# Side-chain changes in a nanobody against yeast RPN7

An aspartate sits on a helix in the middle of this binding site, with a largely hydrophobic patch to one side and a cluster of positive charges to the other. It belongs to the target, the PCI domain of the 26S proteasome regulatory subunit RPN7 from Saccharomyces cerevisiae. All structures and outcomes described here are predictions from a structural model, plausible but never measured.

Target sequence: NFKEAAKLLVDSLATFTSIELTSYESIATYASVTGLFTLERTDLKSKVIDSPELLSLISTTAALQSISSLTISLYASDYASYFPYLLETYANVLIPCKYLNRHADFFVREMRRKVYAQLLESYKTLSLKSMASAFGVSVAFLDNDLGKFIPNKQLNCVIDRVNGIVETNRPDN

Starting nanobody: QLQLVESGGGLVQAGGSMRLSCAASRNVGDLYVGWHRQAPGKQRELVAKIFFPMIGYADSVKGRFTISRDNTKNTVYLQMNSLKVEDTAVYYCAASTDDDPEEYWGQGTQVTVSS

Predicted starting complex, target first:
């Protein structure tokens, strides 16, 4: 159970007796990556963003700085910064790590799905142009990328390409 | 179905450079493409990966190796500079798509770095 593994890793940081800082930094990085991957928004703040154990390492751990920035951009709905931080996390955290690089593709796909789902929660309809502008990407890129998630029902929306609109299943008040 | 063919391997002296090519049977623009290597007696390891614009490198090669692509030739490259004896390995190209988890592999090309 991936969600339970993430919770156990995050919880274990409080009890870790560090003999080697590098080992502890690695475990903290794994906890941050798995937490971002699995936790709901409210748990993400309390267990990852505000974690005293992770905060104590951020200034000295480049990998943790990258994943922390990505996590905060998602939490704060800073969509313009999200994809740049995702790219930084890919380059600095996922690919260099022997244990994480097998999962890098799946992580990147899920992080794109997650941010799209989060943005779309606020709208019944939204223009593709507005959505693309929010992320700082082209309409063509966004249209193609959303098309990877909609047929599999991984996003709860449809694209009206005639009108350039994303329509969600969000109910009215 | 995706087919991958590596080329460019061979013998090179330490400190030298070599460029590997991975020719794909389809456009590489939507592919996750990675270079892996397996040295004698060791486990296979990821060296570099590209899913444009995302690029990443293993720590052991960062600063020395560069992955790139040419969509017009359906080819991904690995430029290897400042080669070391420990870079000696069979190098494999592997690729997958966003919506199909199956990974496709080439047959590998030998790179031998002599001192």
């Amino acid at each position: 159970n991936f969600k339970e593994a993430a919770k156990l890793l995050v919880d274990s940081l409080a009890t870790f007796t560090s003999i080697e800082l590098t080992s502890y930094e690695s475990i903290a990085t794994y906890a941050s990556v798995t937490g971002l991957f699995t936790l709901e928004r409210t748990d993400l703040k309390s267990k990852v963003i505000d974690s005293p154990e992770l905060l104590s390492l951020i200034s000295t751990t480049a990998a943790l700085q990258s994943i922390s920035s990505l996590t905060i951009s998602l939490y704060a709905s800073d969509y313009a910064s999200y994809f740049p931080y995702l790219l930084e996390t890919y380059a600095n955290v996922l690919i260099p790590c022997k244990y994480l690089n097998r999962h890098a593709d799946f992580f990147v796909r899920e992080m794109r799905r997650k941010v799209y789902a989060q943005l779309l929660e606020s709208y019944k309809t939204l223009s593709l142009k507005s959505m693309a502008s929010a992320f700082g990407v082209s309409v063509a890129f966004l249209d193609n990328d959303l098309g990877k998630f909609i047929p599999n029902k991984q996003l709860n929306c449809v694209i009206d390409r005639v009108n350039g609109i994303v329509e969600t299943n969000r109910p009215d008040n | 179905q995706l087919q991958l063919v590596e080329s460019g391997g061979g013998l090179v002296q330490a400190g030298g450079s070599m460029r590997l090519s991975c020719a794909a049977s389809r456009n590489v623009g939507d592919l996750y493409v990675g270079w892996h290597r397996q040295a004698p007696g060791k486990q296979r390891e990821l060296v570099a990966k590209i899913f444009f614009p995302m690029i990443g490198y293993a720590d052991s090669v960062k600063g020395r190796f560069t992955i790139s692509r040419d969509n017009t030739k359906n080819t991904v490259y690995l430029q290897m500079n400042s080669l070391k004896v420990e870079d000696t390995a069979v190098y494999y190209c592997a690729a997958s798509t966003d919506d199909d988890p199956e990974e496709y592999w080439g047959q590998g090309t030998q790179v031998t770095v002599s001192s």

Residues are numbered sequentially along each chain, without an antibody numbering scheme.

In the starting design, that aspartate, target D105, met the binder's Y32, K49 and S96. The binder's P53 and M54 rested on the hydrophobic patch, while its D98 reached the positive cluster of target R109, R112 and K148. From the binder's framework, L46 lay against target I95 and N101, and K62 hydrogen-bonded to target N92.

Each mutant was built on the best design so far, and its changes were carried forward only where stated.

## Mutant 1: I50→W and F51→Q

In the binder's CDR2, I50 grazed target Y90, and F51 lightly touched target Y90, R112 and K148. The predicted interaction between the target and this double mutant suffered badly.

The model could not place the binder reliably. The original hydrophobic pair may support the shape of CDR2, though this mutant could not apportion the loss between them.

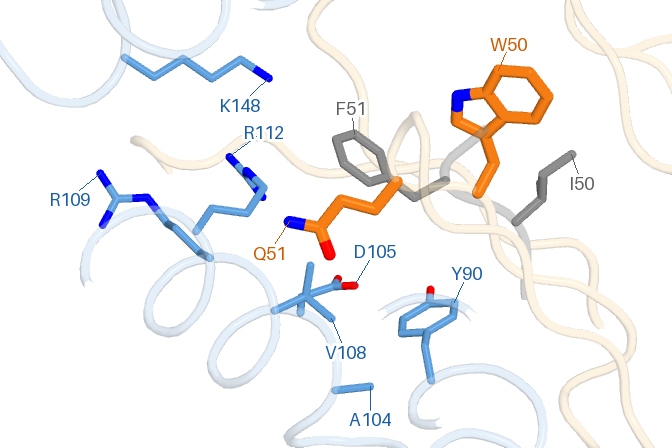
Binder changes I50→W and F51→Q near target Y90, D105, R112 and K148, with old side chains gray, new ones orange and target residues blue. The close-ups each come from a single predicted structure, whose polar contacts are dashed; the text follows the consensus of the predictions, so the two can differ.

## Mutant 2: Y32→R

Y32, in the binder's CDR1, lay against target D105 and hydrogen-bonded to target R112. With Y32→R in place, the binder was predicted to underperform the best design so far.

No dependable pose emerged. Arginine might seem a natural partner for D105, but the target's nearby R109 and R112 may have repelled it.

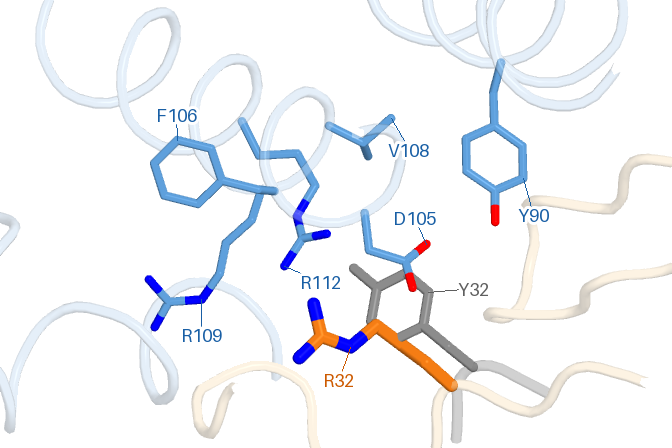
Binder change Y32→R with target D105, R109 and R112.

## Mutant 3: Y32→I and M54→L

Binder Y32 contacted target D105 and R112, while M54 in CDR2 rested on target L87, Y90 and V108. Swapping in Y32→I and M54→L left the nanobody a much stronger predicted binder, and both changes were carried forward.

I32 stayed against target D105 without the hydrogen bond to R112, L54 kept methionine's partners, and binder K49 gained packing against D105. Leucine is less flexible than methionine and may fill the patch at a lower entropic cost, but this mutant alone could not assign the credit.

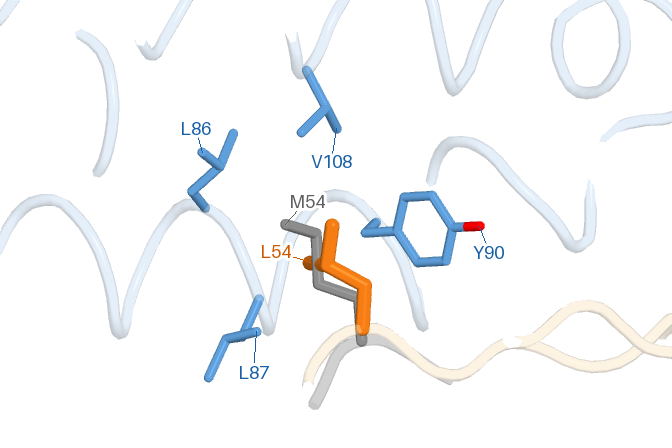
Binder change M54→L with target L86, L87, Y90 and V108.

## Mutant 4: P53→F and A58→W

In CDR2, binder P53 sat against target L87, and A58 skimmed the target's loop residues I95 and P96. When both aromatics went into the binder, predicted affinity fell steeply.

The model found no convincing arrangement. Either large ring might have crowded the interface, and losing proline might also have loosened the loop.

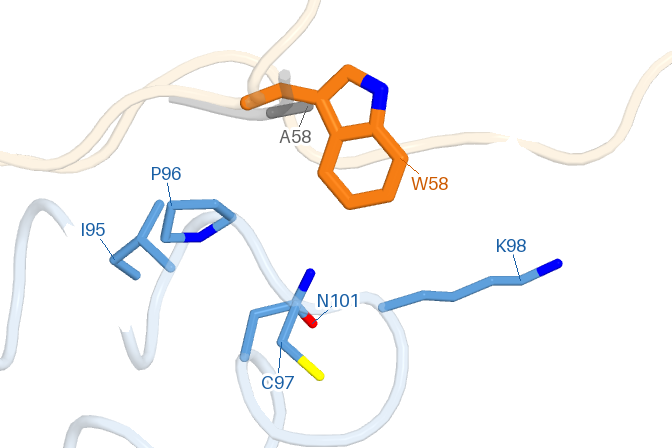
Binder change A58→W with target I95, P96 and N101.

## Mutant 5: L54→G

Binder L54 nestled among target L87, Y90 and V108. The modelled interaction between the target and the L54→G mutant suffered severely.

The binder no longer had a well-defined position. Glycine has no side chain to bury, so it probably left the hydrophobic patch uncovered while making CDR2 more flexible.

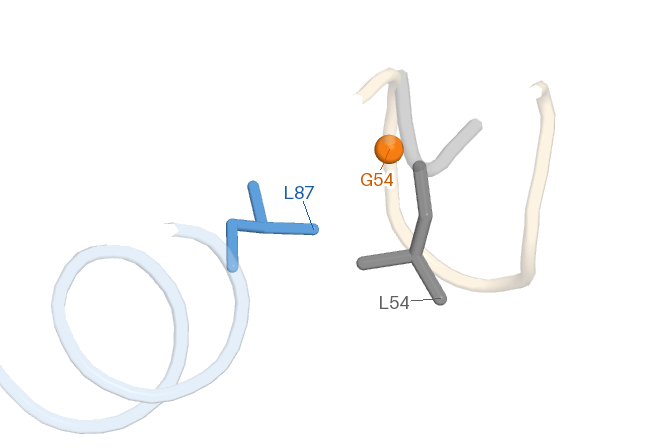
Binder change L54→G near target L87, with the old binder laid onto the new pose.

## Mutant 6: I55→F

I55, in the binder's CDR2, made only glancing contact with target Y90 and A91. With I55→F in place, the binder roughly matched the best design so far in the predictions, and isoleucine stayed.

Phenylalanine touched the same residues just as lightly. This position probably lies at the rim, where a larger hydrophobic group buries little extra surface.

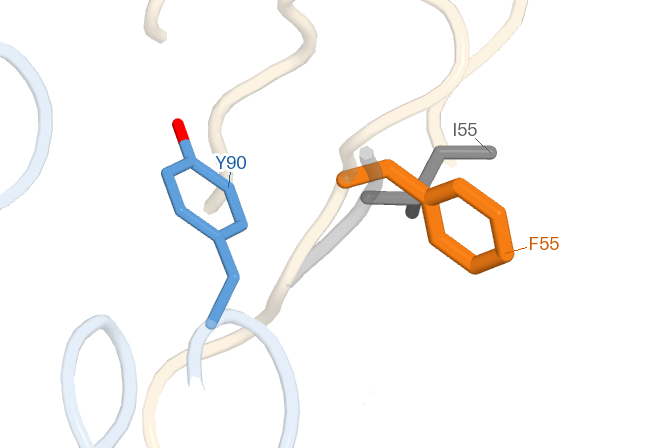
Binder change I55→F beside target Y90.

## Mutant 7: I32→Y

Binder I32 leaned on target D105. Swapping tyrosine back in left the nanobody an about equally good predicted binder, so I32 remained.

Y32 recovered its hydrogen bond to target R112. Binder L54 also reached target L86, and binder D98 gained a backbone hydrogen bond with target R109 but stopped packing against K148. Reverting one of two changes is a useful control: this mutant differed from the start only by M54→L, so leucine appeared to account for the gain in mutant 3.

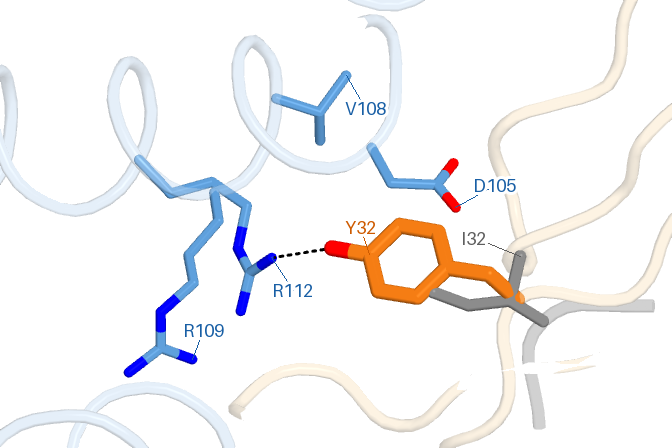
Binder change I32→Y with target D105, V108, R109 and R112.

## Mutant 8: I32→Y and P53→D

Binder I32 touched target D105, and binder P53 touched target L87. When I32→Y and P53→D went in together, computed affinity dropped sharply.

The binder took a different pose. Its Y32 hydrogen-bonded to target K148, while D53 lay against target V137 and S138, hydrogen-bonding to the serine's side chain and backbone. Since I32→Y alone had been neutral, aspartate was the likelier cause, perhaps because its short side chain would hold a charge against the hydrophobic patch.

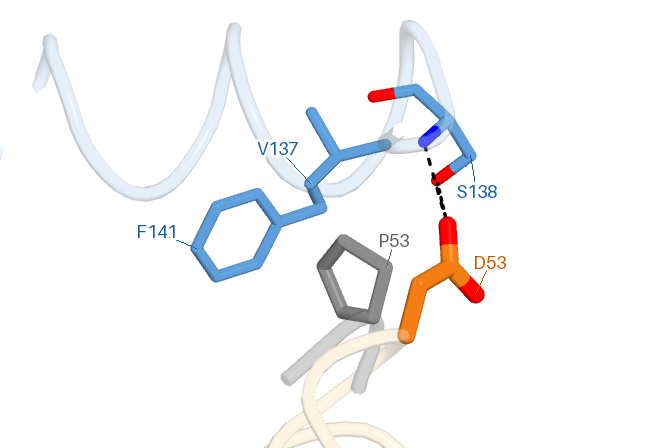
Binder change P53→D near target V137, S138 and F141, with the old binder laid onto the new pose.

## Mutant 9: T97→P and D100→S

Neither T97 nor D100, both in the binder's CDR3, had a lasting contact with the target. The predicted interaction with this mutant suffered greatly.

There was no trustworthy pose, and direct contacts did not explain the loss. Either change might have reshaped the loop that presents binder D98.

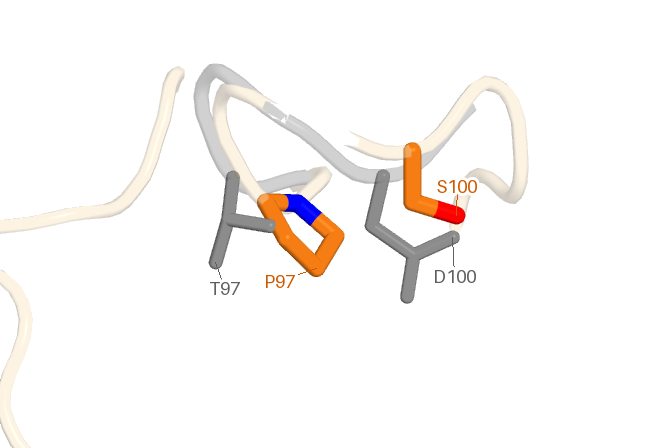
Binder changes T97→P and D100→S, with no target residue close enough to be drawn.

## Mutant 10: G56→W

G56, in the binder's CDR2, brushed target Y90, A91 and I95. With G56→W in place, the binder was predicted to fall far short of the best design so far.

Its placement became uncertain. A light contact need not mean spare room, and glycine may have allowed a close approach that tryptophan blocked.

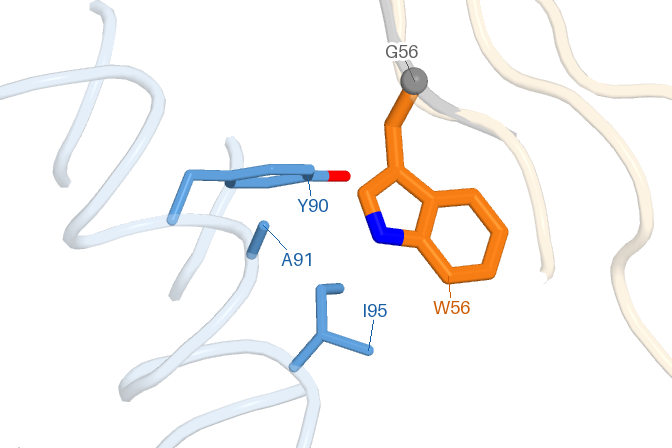
Binder change G56→W near target Y90, A91 and I95, with the old binder laid onto the new pose.

## Mutant 11: G56→W and Y57→I

Binder G56 skirted target Y90, A91 and I95, and its neighbor Y57 just reached target I95 and P96. Swapping in both changes left the nanobody a far weaker predicted binder.

Again the model settled on no clear pose. Tryptophan alone had caused a large loss, and a smaller neighbor apparently did not make room for it.

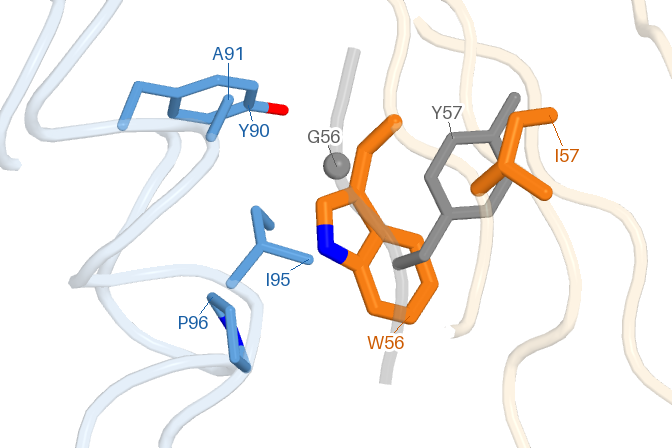
Binder changes G56→W and Y57→I with target Y90, A91, I95 and P96.

## Mutant 12: P53→E

Binder P53 rested on target L87. When glutamate took its place, predicted affinity held about level, and the change was not kept.

E53 still lay against L87. Binder F52 gained packing on target F141, and binder D98 traded its salt bridge with target R109 for packing, while binder K49 lost its packing on target D105. These shifts may have cancelled out. Glutamate is longer than aspartate, which could let its carbon stem touch the leucine while its charge stays clear.

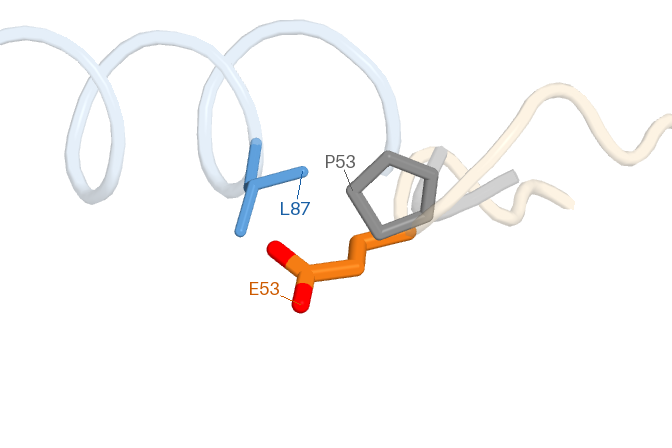
Binder change P53→E beside target L87.

## Mutant 13: S96→R

S96, in the binder's CDR3, had hydrogen-bonded to target D105 at the start but by now had no persistent partner. With S96→R in place, the binder slightly outperformed the best design so far in the predictions, and the change was carried forward.

R96 formed a salt bridge with D105, which probably supplied the small gain. From here, unlike from binder position 32, arginine may reach the aspartate while avoiding the target's positive cluster.

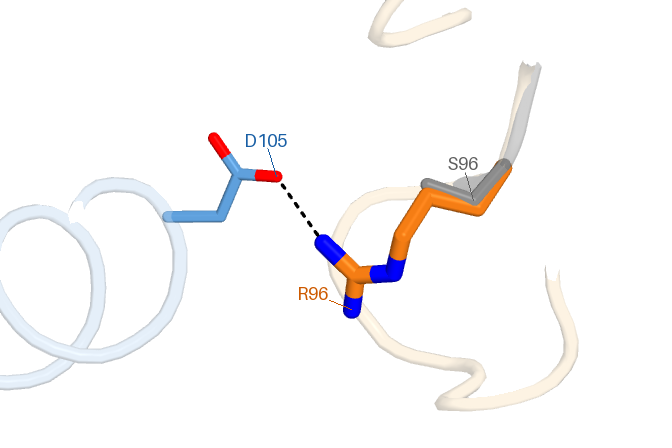
Binder change S96→R beside target D105.

## Mutant 14: P53→E alongside R96

In the binder carrying R96, P53 only grazed target L87. Swapping in P53→E left the nanobody a stronger predicted binder, and this became the best design so far.

E53 packed against L87, and binder F52 again met target F141, this time without the losses seen in mutant 12. That may explain the difference, and it shows why a neutral change can deserve retesting in a new background.

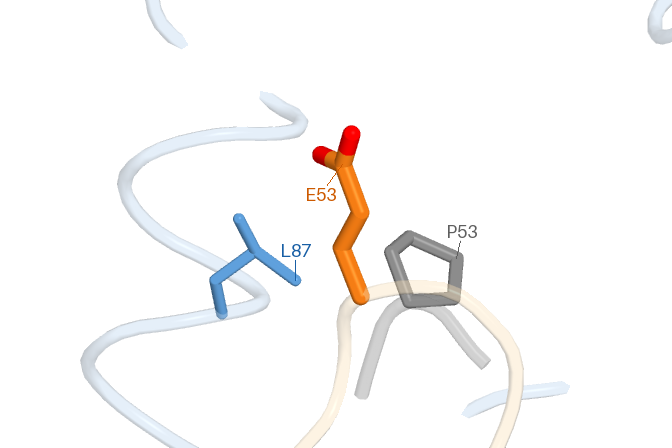
Binder change P53→E with target L87.

## Mutant 15: L54→V

Binder L54 now contacted target L86, L87, Y90 and V108. When valine replaced it, expected affinity fell a long way.

No reliable pose remained. Valine is hydrophobic too, but shorter and branched closer to the backbone. Together with the methionine and glycine results, this suggested that the patch selects for leucine's reach and shape.

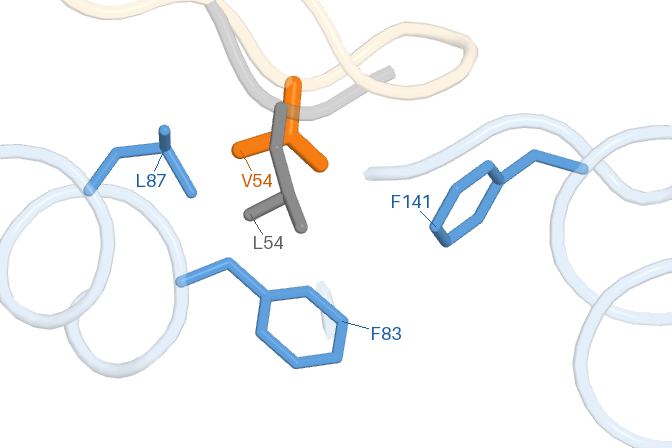
Binder change L54→V near target F83, L87 and F141, with the old binder laid onto the new pose.

## Mutant 16: D98→Y

D98, in the binder's CDR3, formed salt bridges with target R109, R112 and K148 and packed against that lysine, though it also lay near the like-charged target D145. The computed interaction between the target and the D98→Y mutant suffered heavily.

The model could not position the binder with confidence. Losing the charge pairing probably outweighed any relief from D145, and the ring may also have been too bulky.

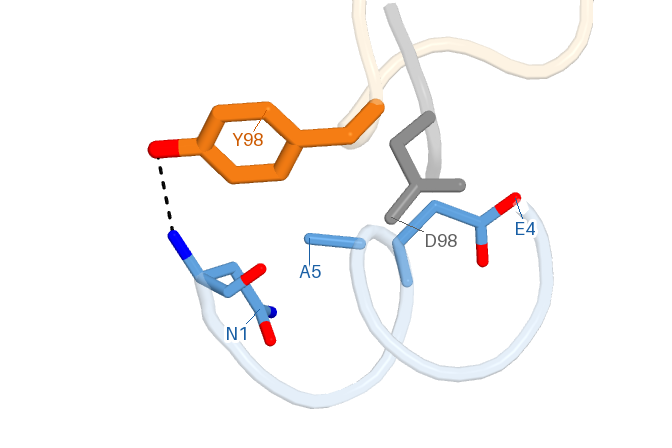
Binder change D98→Y near target N1, E4 and A5, with the old binder laid onto the new pose.

## Mutant 17: K49→F

K49, in the binder's CDR2, lay along target Y90 and I95 and formed a salt bridge with target D105. With K49→F in place, the binder was predicted to roughly match the best design so far, and lysine stayed.

F49 rested on target L87 and Y90 in a different pose. Hydrophobic packing may have made up for the salt bridge, but the shift meant that the two residues were not simply interchangeable.

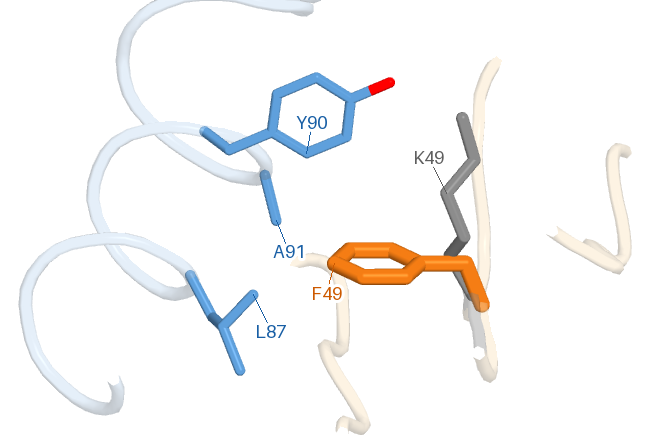
Binder change K49→F near target L87, Y90 and A91, with the old binder laid onto the new pose.

## Mutant 18: F51→S

Binder F51 made only faint contact with target R112 and K148. Swapping in F51→S left the nanobody a much weaker predicted binder.

S51 lay against target Y90, and binder D98 added packing and a backbone hydrogen bond with target R109, but binder E53 lost its hold on target L87. These shifts hardly explained so large a loss. The ring may brace CDR2, which would also fit mutant 1.

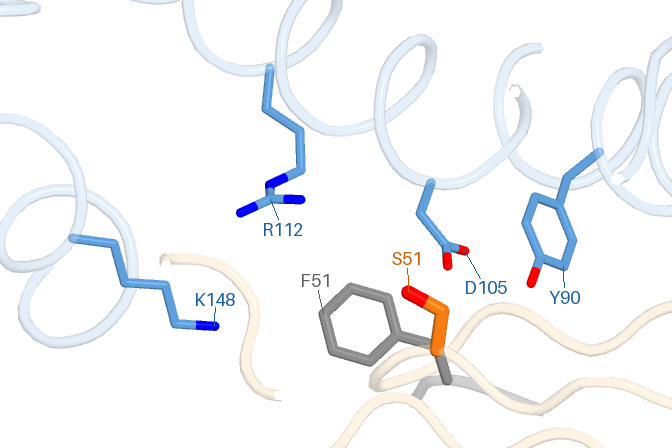
Binder change F51→S with target Y90, D105, R112 and K148.

## The design with Y32→I, P53→E, M54→L and S96→R

Mutant 14 was the best overall. It was predicted to bind far better than the start, and its interface was modelled with confidence.

Final sequence: QLQLVESGGGLVQAGGSMRLSCAASRNVGDLIVGWHRQAPGKQRELVAKIFFELIGYADSVKGRFTISRDNTKNTVYLQMNSLKVEDTAVYYCAARTDDDPEEYWGQGTQVTVSS

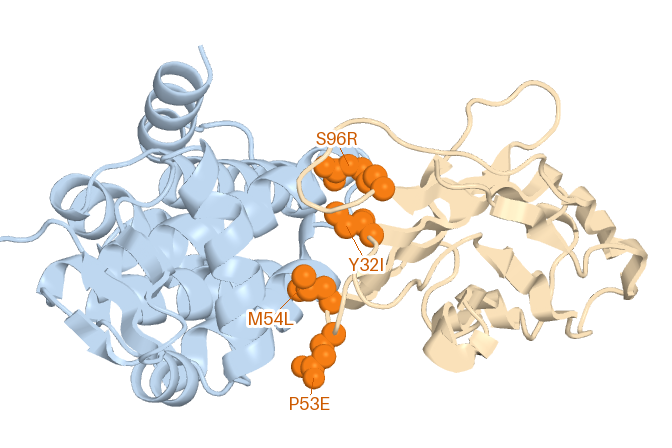
The whole final complex, with the target pale blue, the binder pale orange and the side chains that differ from the start as orange spheres.

## What this target wants from a binder

The predictions favored leucine at binder position 54, against target L86, L87, Y90 and V108, and aspartate at binder position 98, facing target R109, R112 and K148. Between these anchors, the binder's K49 and R96 paired with target D105, although arginine added only a little and phenylalanine at 49 did about as well in another pose. Binder position 32 accepted isoleucine or tyrosine, and glutamate at 53 helped once R96 was present.

The predictions disfavored glycine or valine at binder position 54, tyrosine at 98, arginine at 32 and probably aspartate at 53. They also favored keeping the binder's F51 aromatic and its G56 small, however slight their contacts appeared.